# Nanobody substitutions against quinolinate phosphoribosyl transferase

The site on the C-terminal domain of quinolinate phosphoribosyl transferase from Enterobacterales posed a mixed chemical problem. Aromatic side chains on a helix lay beside loops rich in aspartate, so a binder had to cover nonpolar surface next to groups that are costly to strip of water. None of these nanobodies was made or assayed, and all structures and outcomes were computed.

Target sequence: MGLSDAFLIKENHIIAAGSIKNAVEQAFWLHDDVPVEVEVESLDELQQALEAGADIVMLDNFSVDMMRQAVALTQQRAQLEVSGNVTHETLREYAETGVDYISVGALTKHVTALDLSMRFN

Starting nanobody: EVQLVESGGGLVQPGRSLTLSCAASGFDLSKRTTGWYRQAPGKQRELVAAIVGDRAHYADSVKGRFTISRDNAKNSIYLQMNSLRPEDTALYYCARRNFGHVDDLHVWGQGTQVTVSS

Numbering is sequential along each chain. Each trial modified the template, meaning the best nanobody up to that point.

## Trial 1: R97F

In CDR3, R97 lay against target F28, formed a salt bridge with target D55 and hydrogen-bonded to the target backbone at D32 and V34. Predicted affinity for R97F was severely compromised. No reliable pose emerged, probably because phenylalanine could supply neither the charge nor the hydrogen bonds.

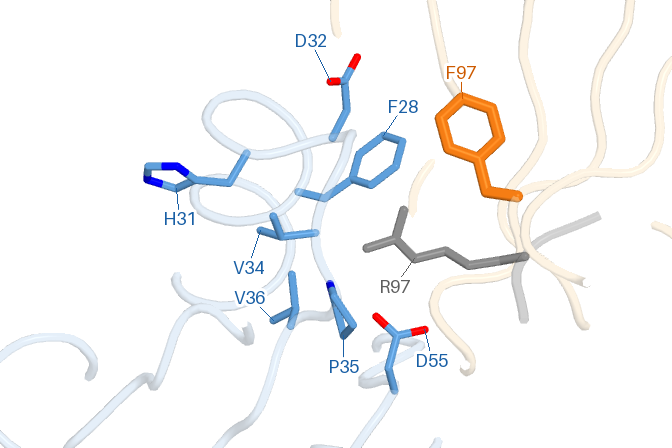
R97F, with the old side chain gray, the new one orange and target residues, including F28, D32 and D55, blue. Throughout, dashed lines are the polar contacts of just the one model drawn; the discussion ignores those that don't recur across predictions.

## Trial 2: H57L/R97N/N98F/F99H

Besides R97, these substitutions replaced H57, which touched target E25 and W29; N98, which grazed target D55; and F99, which covered target R77, A78 and Q79. Computed affinity went down sharply. The binder could not be placed with confidence, and losing the arginine was a plausible cause, though not an isolated one.

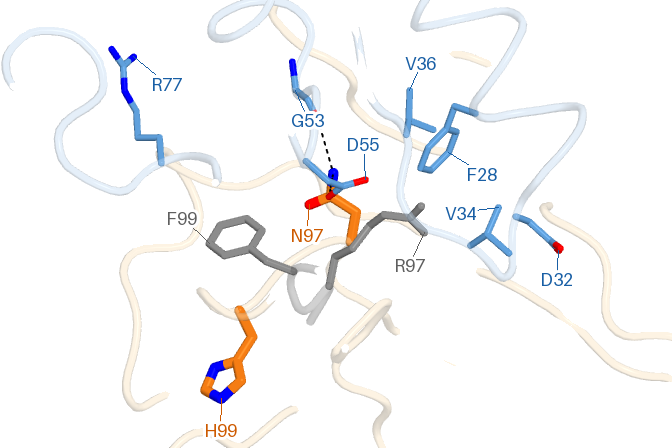
R97N and F99H near target F28, D55 and R77.

## Trial 3: H57Y/A59V/H101F/L105V

H57 rested on target E25 and W29, and L105 on target D33, V34 and P35, while A59 and H101 only brushed target W29 and P35, respectively. Introducing the substitutions brought no appreciable shift in predicted binding.

Y57 and V105 kept the old partners, and V59 settled against target W29. F101 reached target L3, A6, I56 and Y101, with a backbone hydrogen bond to target Q79. Elsewhere, binder V52 left target F28 and V102 left target D5, so gains and losses may have cancelled. The template stayed unchanged.

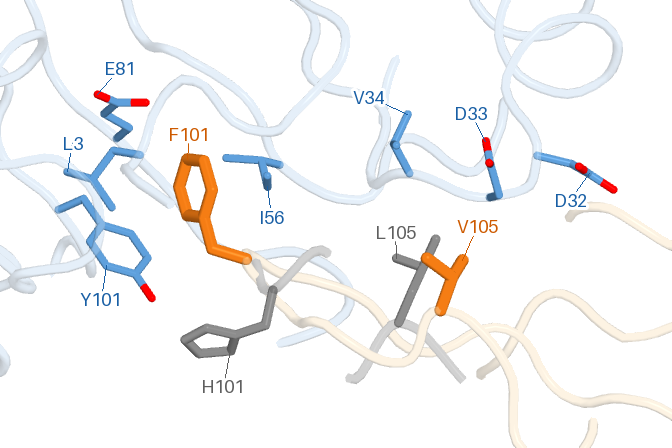
H101F and L105V near target L3, D33, V34 and I56.

## Trial 4: G53E/R97K/F99R/G100Y

R97 and F99 were replaced along with two glycines: G53, near target E51, and G100, which skimmed target P35, I56 and Q79, among others. Modelled binding was much worse, with no dependable pose. Lysine keeps arginine's charge but lacks its hydrogen-bonding geometry, although the other substitutions could also have been responsible.

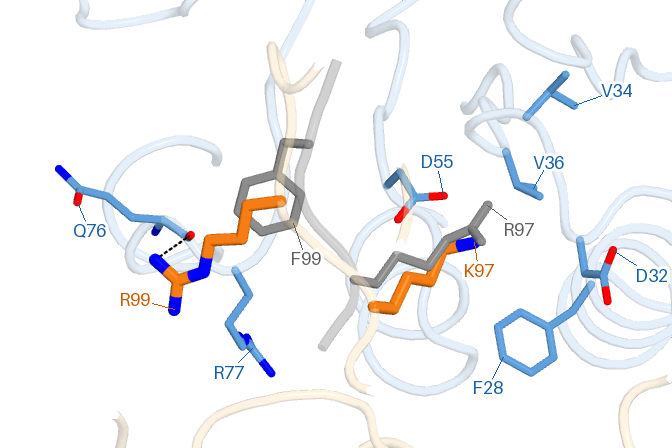
R97K and F99R near target D32, D55 and R77.

## Trial 5: H106Y

H106 in CDR3 scarcely reached target D32. As modelled, H106Y appeared to enhance binding, and it was carried forward. The tyrosine hydrogen-bonded to the backbone of target D32, presumably thanks to its longer reach. Framework Y37 gained a hydrogen bond to the same residue, and binder D54 formed a salt bridge with target K21.

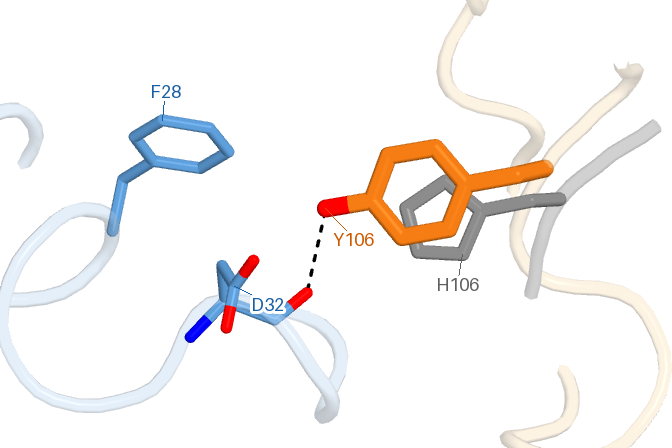
H106Y beside target F28 and D32.

## Trial 6: L105Y

L105 lay across target D33, V34 and P35. Following L105Y, the nanobody was predicted to bind far less tightly. Tyrosine kept those partners and binder H101 gained contacts, but R97 lost its packing against target D55. The larger ring may have shifted CDR3 unfavorably.

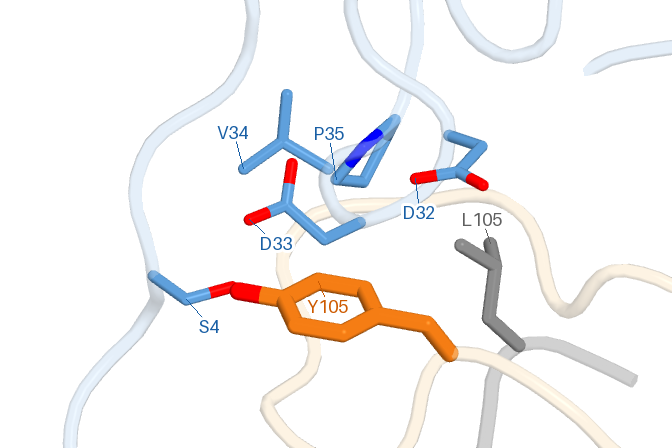
L105Y beside target D33, V34 and P35.

## Trial 7: T33M

T33 in CDR1 touched target F28. Predicted affinity for T33M was essentially unaltered, and the template kept threonine. Methionine also rested on F28, while binder V52 moved from target E25 and F28 to target A52. The added length apparently found no new partner.

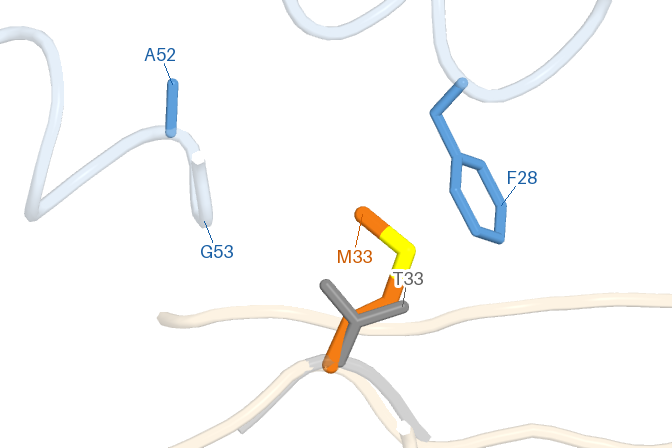
T33M near target F28, A52 and G53.

## Trial 8: R55H

R55 in CDR2 made a salt bridge with target E25 and a hydrogen bond to target N22, but sat against the like-charged target K21. Under R55H, computed affinity held roughly steady, and arginine stayed. Histidine hydrogen-bonded to K21 and E25, so relief of repulsion may have offset the lost salt bridge.

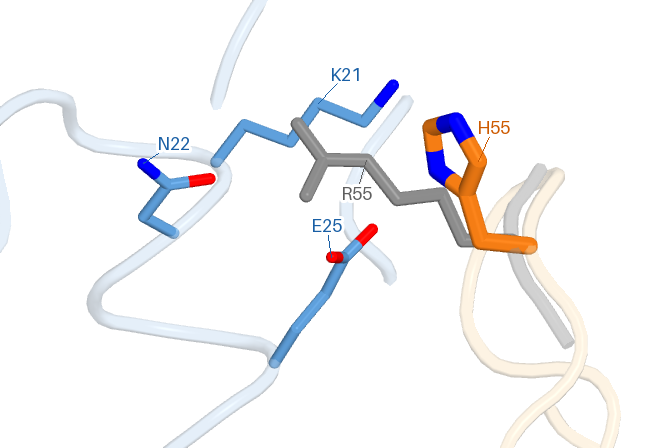
R55H beside target K21, N22 and E25.

## Trial 9: R97L

R97 still linked target D55 with the backbone of target D32 and V34. Introducing R97L produced a steep decline in predicted binding. No credible complex resulted, suggesting that nonpolar bulk could not replace those polar bonds.

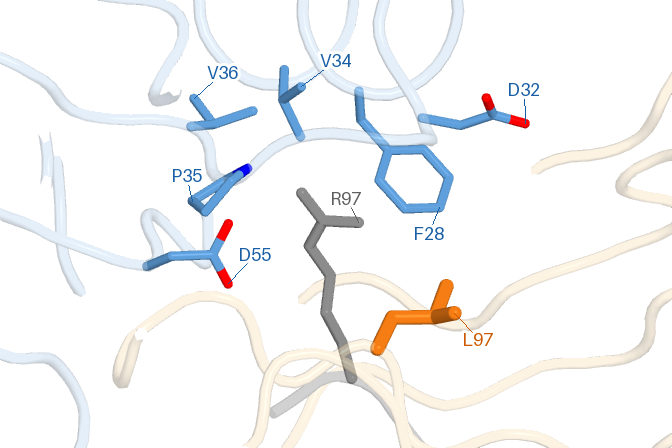
R97L near target F28, D32, V34 and D55.

## Trial 10: T33I

T33 had target F28 as its only steady partner. Under T33I, modelled binding was better, and this became the template. Isoleucine covered both F28 and target G53. Binder V52 shifted just as it had with methionine, so the likelier source of the gain was the fit of a branched, fully nonpolar side chain.

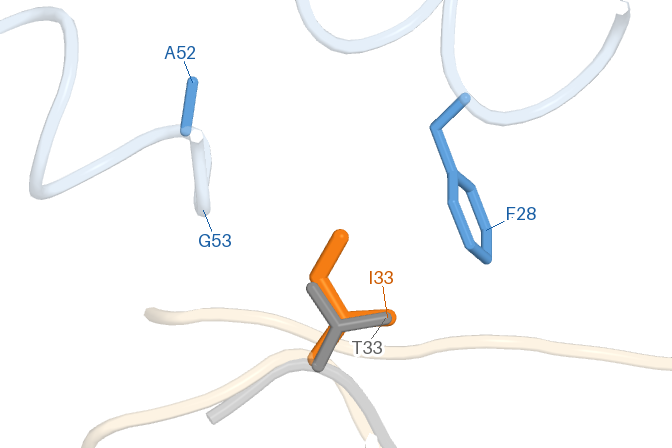
T33I near target F28, A52 and G53.

## Trial 11: R32K/A50S/H57K/V102G

R32 formed a salt bridge with target D55 and hydrogen-bonded to the backbone of target A54 and R77. A50 touched target F28, H57 target E25 and W29, and V102 target D5, V34 and P35. In the model, the combination appeared to enhance binding, and all four substitutions were carried forward.

K32 kept only the salt bridge, K57 retained the histidine's partners, and G102 made no lasting contact. S50 lay against target W29 and hydrogen-bonded to it, while binder A59 and Y106 gained contacts with target W29 and F28, respectively. Better coverage of the aromatic pair may have helped, but no single substitution could be credited.

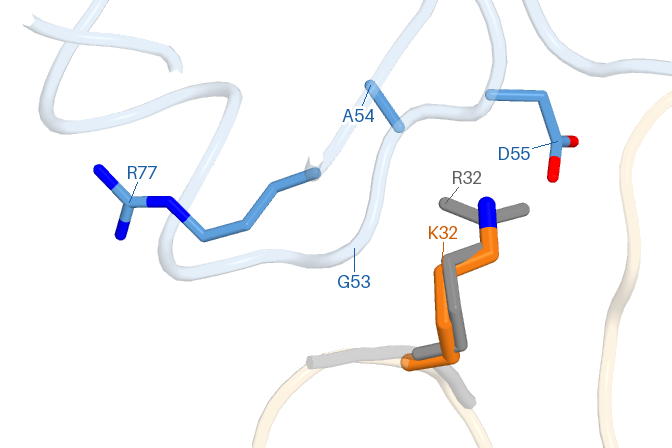
R32K near target A54, D55 and R77.

## Trial 12: L105I

L105 still spanned target D33, V34 and P35. Following L105I, the nanobody was expected to bind much less tightly. Isoleucine touched the same residues, but the binder lost the K32 salt bridge and the hydrogen bonds from Y37 and S50. Branching nearer the backbone may have nudged the whole interface out of alignment.

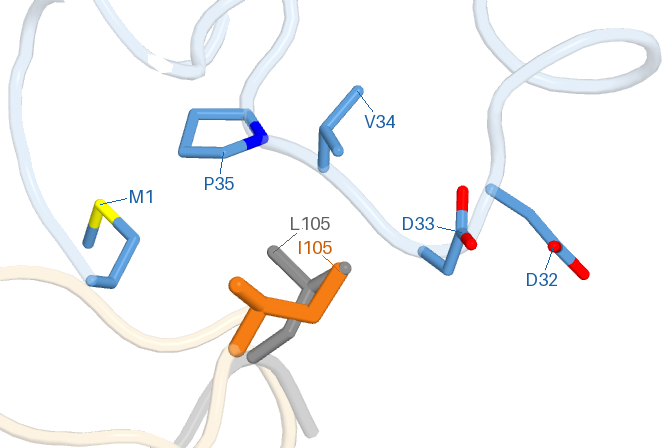
L105I beside target D33, V34 and P35.

## Trial 13: F99V/G100D/H101G/L105Y

F99 covered target R77 to Q79, G100 grazed target M1 and P35, H101 touched those two and target D5, and L105 spanned target D33 to P35. Predicted affinity was badly compromised, and the pose was uncertain. L105Y had already been harmful alone in an earlier template, and an aspartate near this acidic surface may have added repulsion.

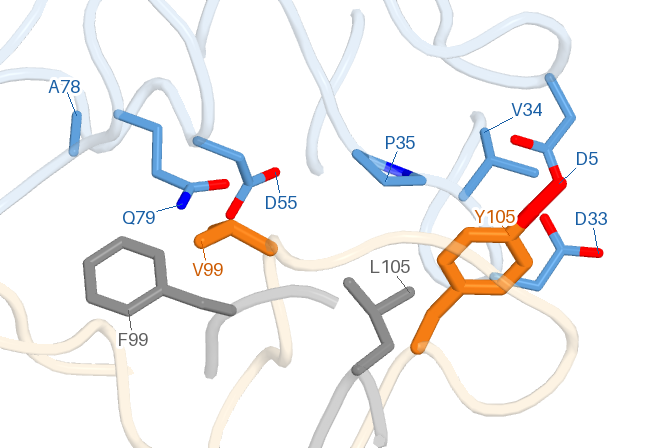
L105Y and F99V near target D33, P35, A78 and Q79.

## Trial 14: K31E/I33Q/V52D/F99Y

K31 touched target R77, I33 target F28 and G53, V52 target A52, and F99 target R77 to Q79. Under these substitutions, computed affinity went down sharply. E31 lost steady contact, Q33 kept only F28, D52 hardly reached the target, and Y99 kept only R77. Greater polarity probably loosened the packing, though the individual effects could not be separated.

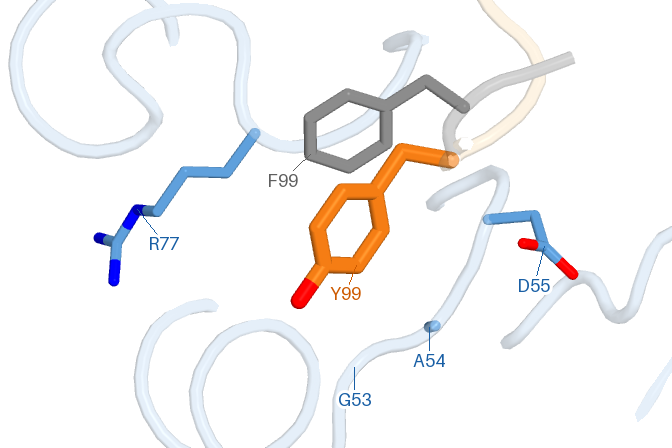
F99Y near target D55 and R77, with the old binder laid onto the new pose.

## Trial 15: L105V

Valine shortened the side chain lying on target D33, V34 and P35. Introducing it brought a large decline in predicted binding, with no trustworthy pose. It may have had too little reach. The same substitution had been tolerated in trial 3, perhaps because of its companions or the earlier template.

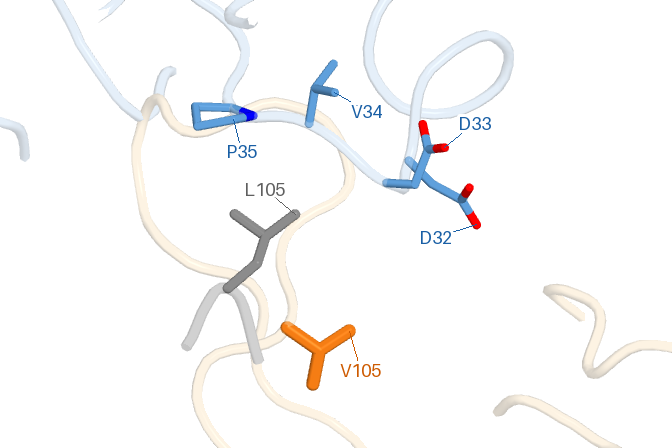
L105V laid onto the template's pose, beside target D33, V34 and P35.

## Trial 16: V52A

V52 in CDR2 rested on target A52. Under V52A, modelled binding was far worse, and no pose was convincing. Trimming the valine may have left a gap, although that single contact did not readily explain so large a loss.

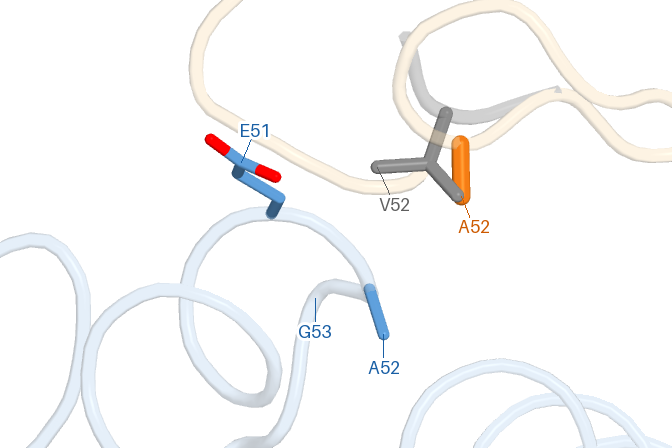
V52A laid onto the template's pose, near target E51, A52 and G53.

## Trial 17: L105K

L105 touched acidic target D33 as well as nonpolar target V34 and P35. As modelled, L105K appeared to impair binding severely. The complex was poorly defined, and any attraction to D33 presumably failed to repay the cost of placing a charge against nonpolar surface.

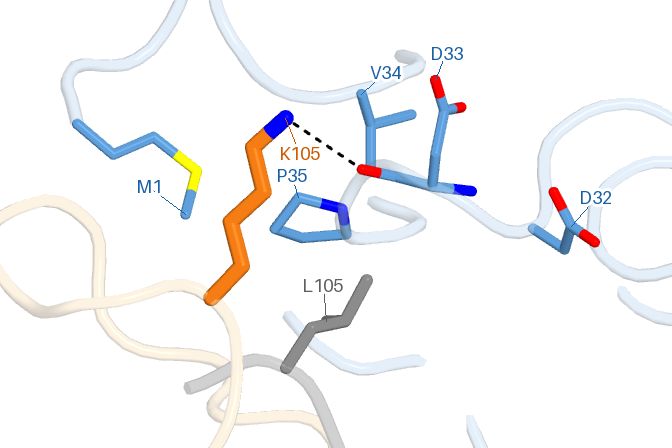
L105K beside target D33, V34 and P35.

## Trial 18: L105F

Phenylalanine put a nonpolar ring where leucine met target D33 to P35. Following L105F, the nanobody was predicted to bind far less tightly, and it could not be placed reliably. Together with L105Y, this suggested that a ring fitted poorly, with or without a hydroxyl.

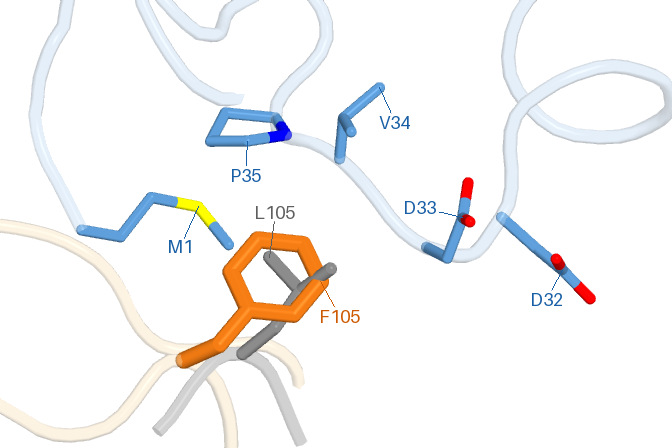
L105F beside target D33, V34 and P35.

## Trial 19: R97S

R97 engaged target F28, D55 and the backbone of target D32 and V34. Predicted affinity for R97S was heavily compromised, with no well-defined pose. Serine can hydrogen-bond, but it is uncharged and was probably too short to span these partners.

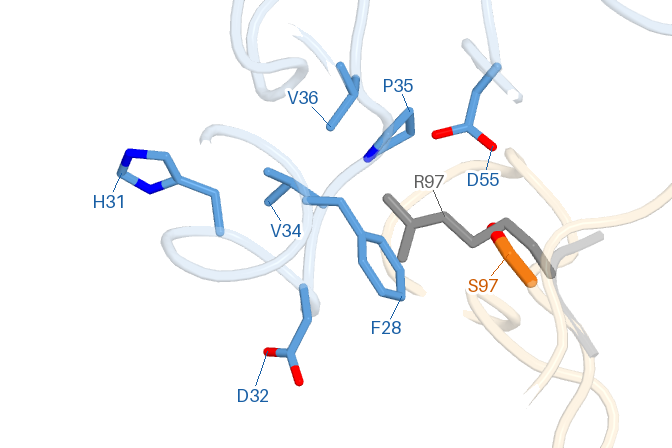
R97S laid onto the template's pose, near target F28, D32, V34 and D55.

## R32K/T33I/A50S/H57K/V102G/H106Y

The best design overall came from trial 11 and included the substitutions from trials 5 and 10. Its predicted binding was far better than that of the starting nanobody, and its interface was modelled with confidence.

Final nanobody: EVQLVESGGGLVQPGRSLTLSCAASGFDLSKKITGWYRQAPGKQRELVASIVGDRAKYADSVKGRFTISRDNAKNSIYLQMNSLRPEDTALYYCARRNFGHGDDLYVWGQGTQVTVSS

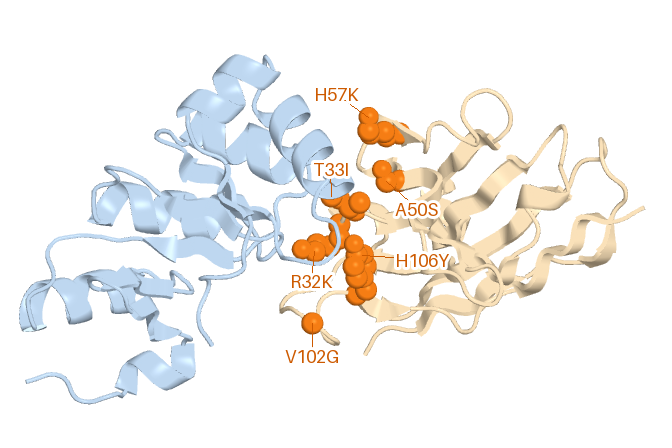
The final complex, with the target pale blue, the binder pale orange and the side chains that differ from the start as orange spheres.

## What this target wants from a binder

The predictions favored arginine at binder position 97, where one side chain paired with target D55, bonded to the target backbone and lay against target F28. They also favored leucine at 105 over target D33 to P35. Around these, they favored tyrosine at 106 for the backbone of target D32, isoleucine at 33 for target F28 and G53, and valine over alanine at 52. Binder K32, S50, K57 and G102 were supported only as a group, and F99 was never varied alone. Position 55 tolerated histidine.

The changes to avoid were replacing R97, shrinking V52, and putting an aromatic, charged or beta-branched residue at 105 on its own. Every combination that added an acidic residue to the binder also fared poorly in the predictions, although charge was never isolated as the cause.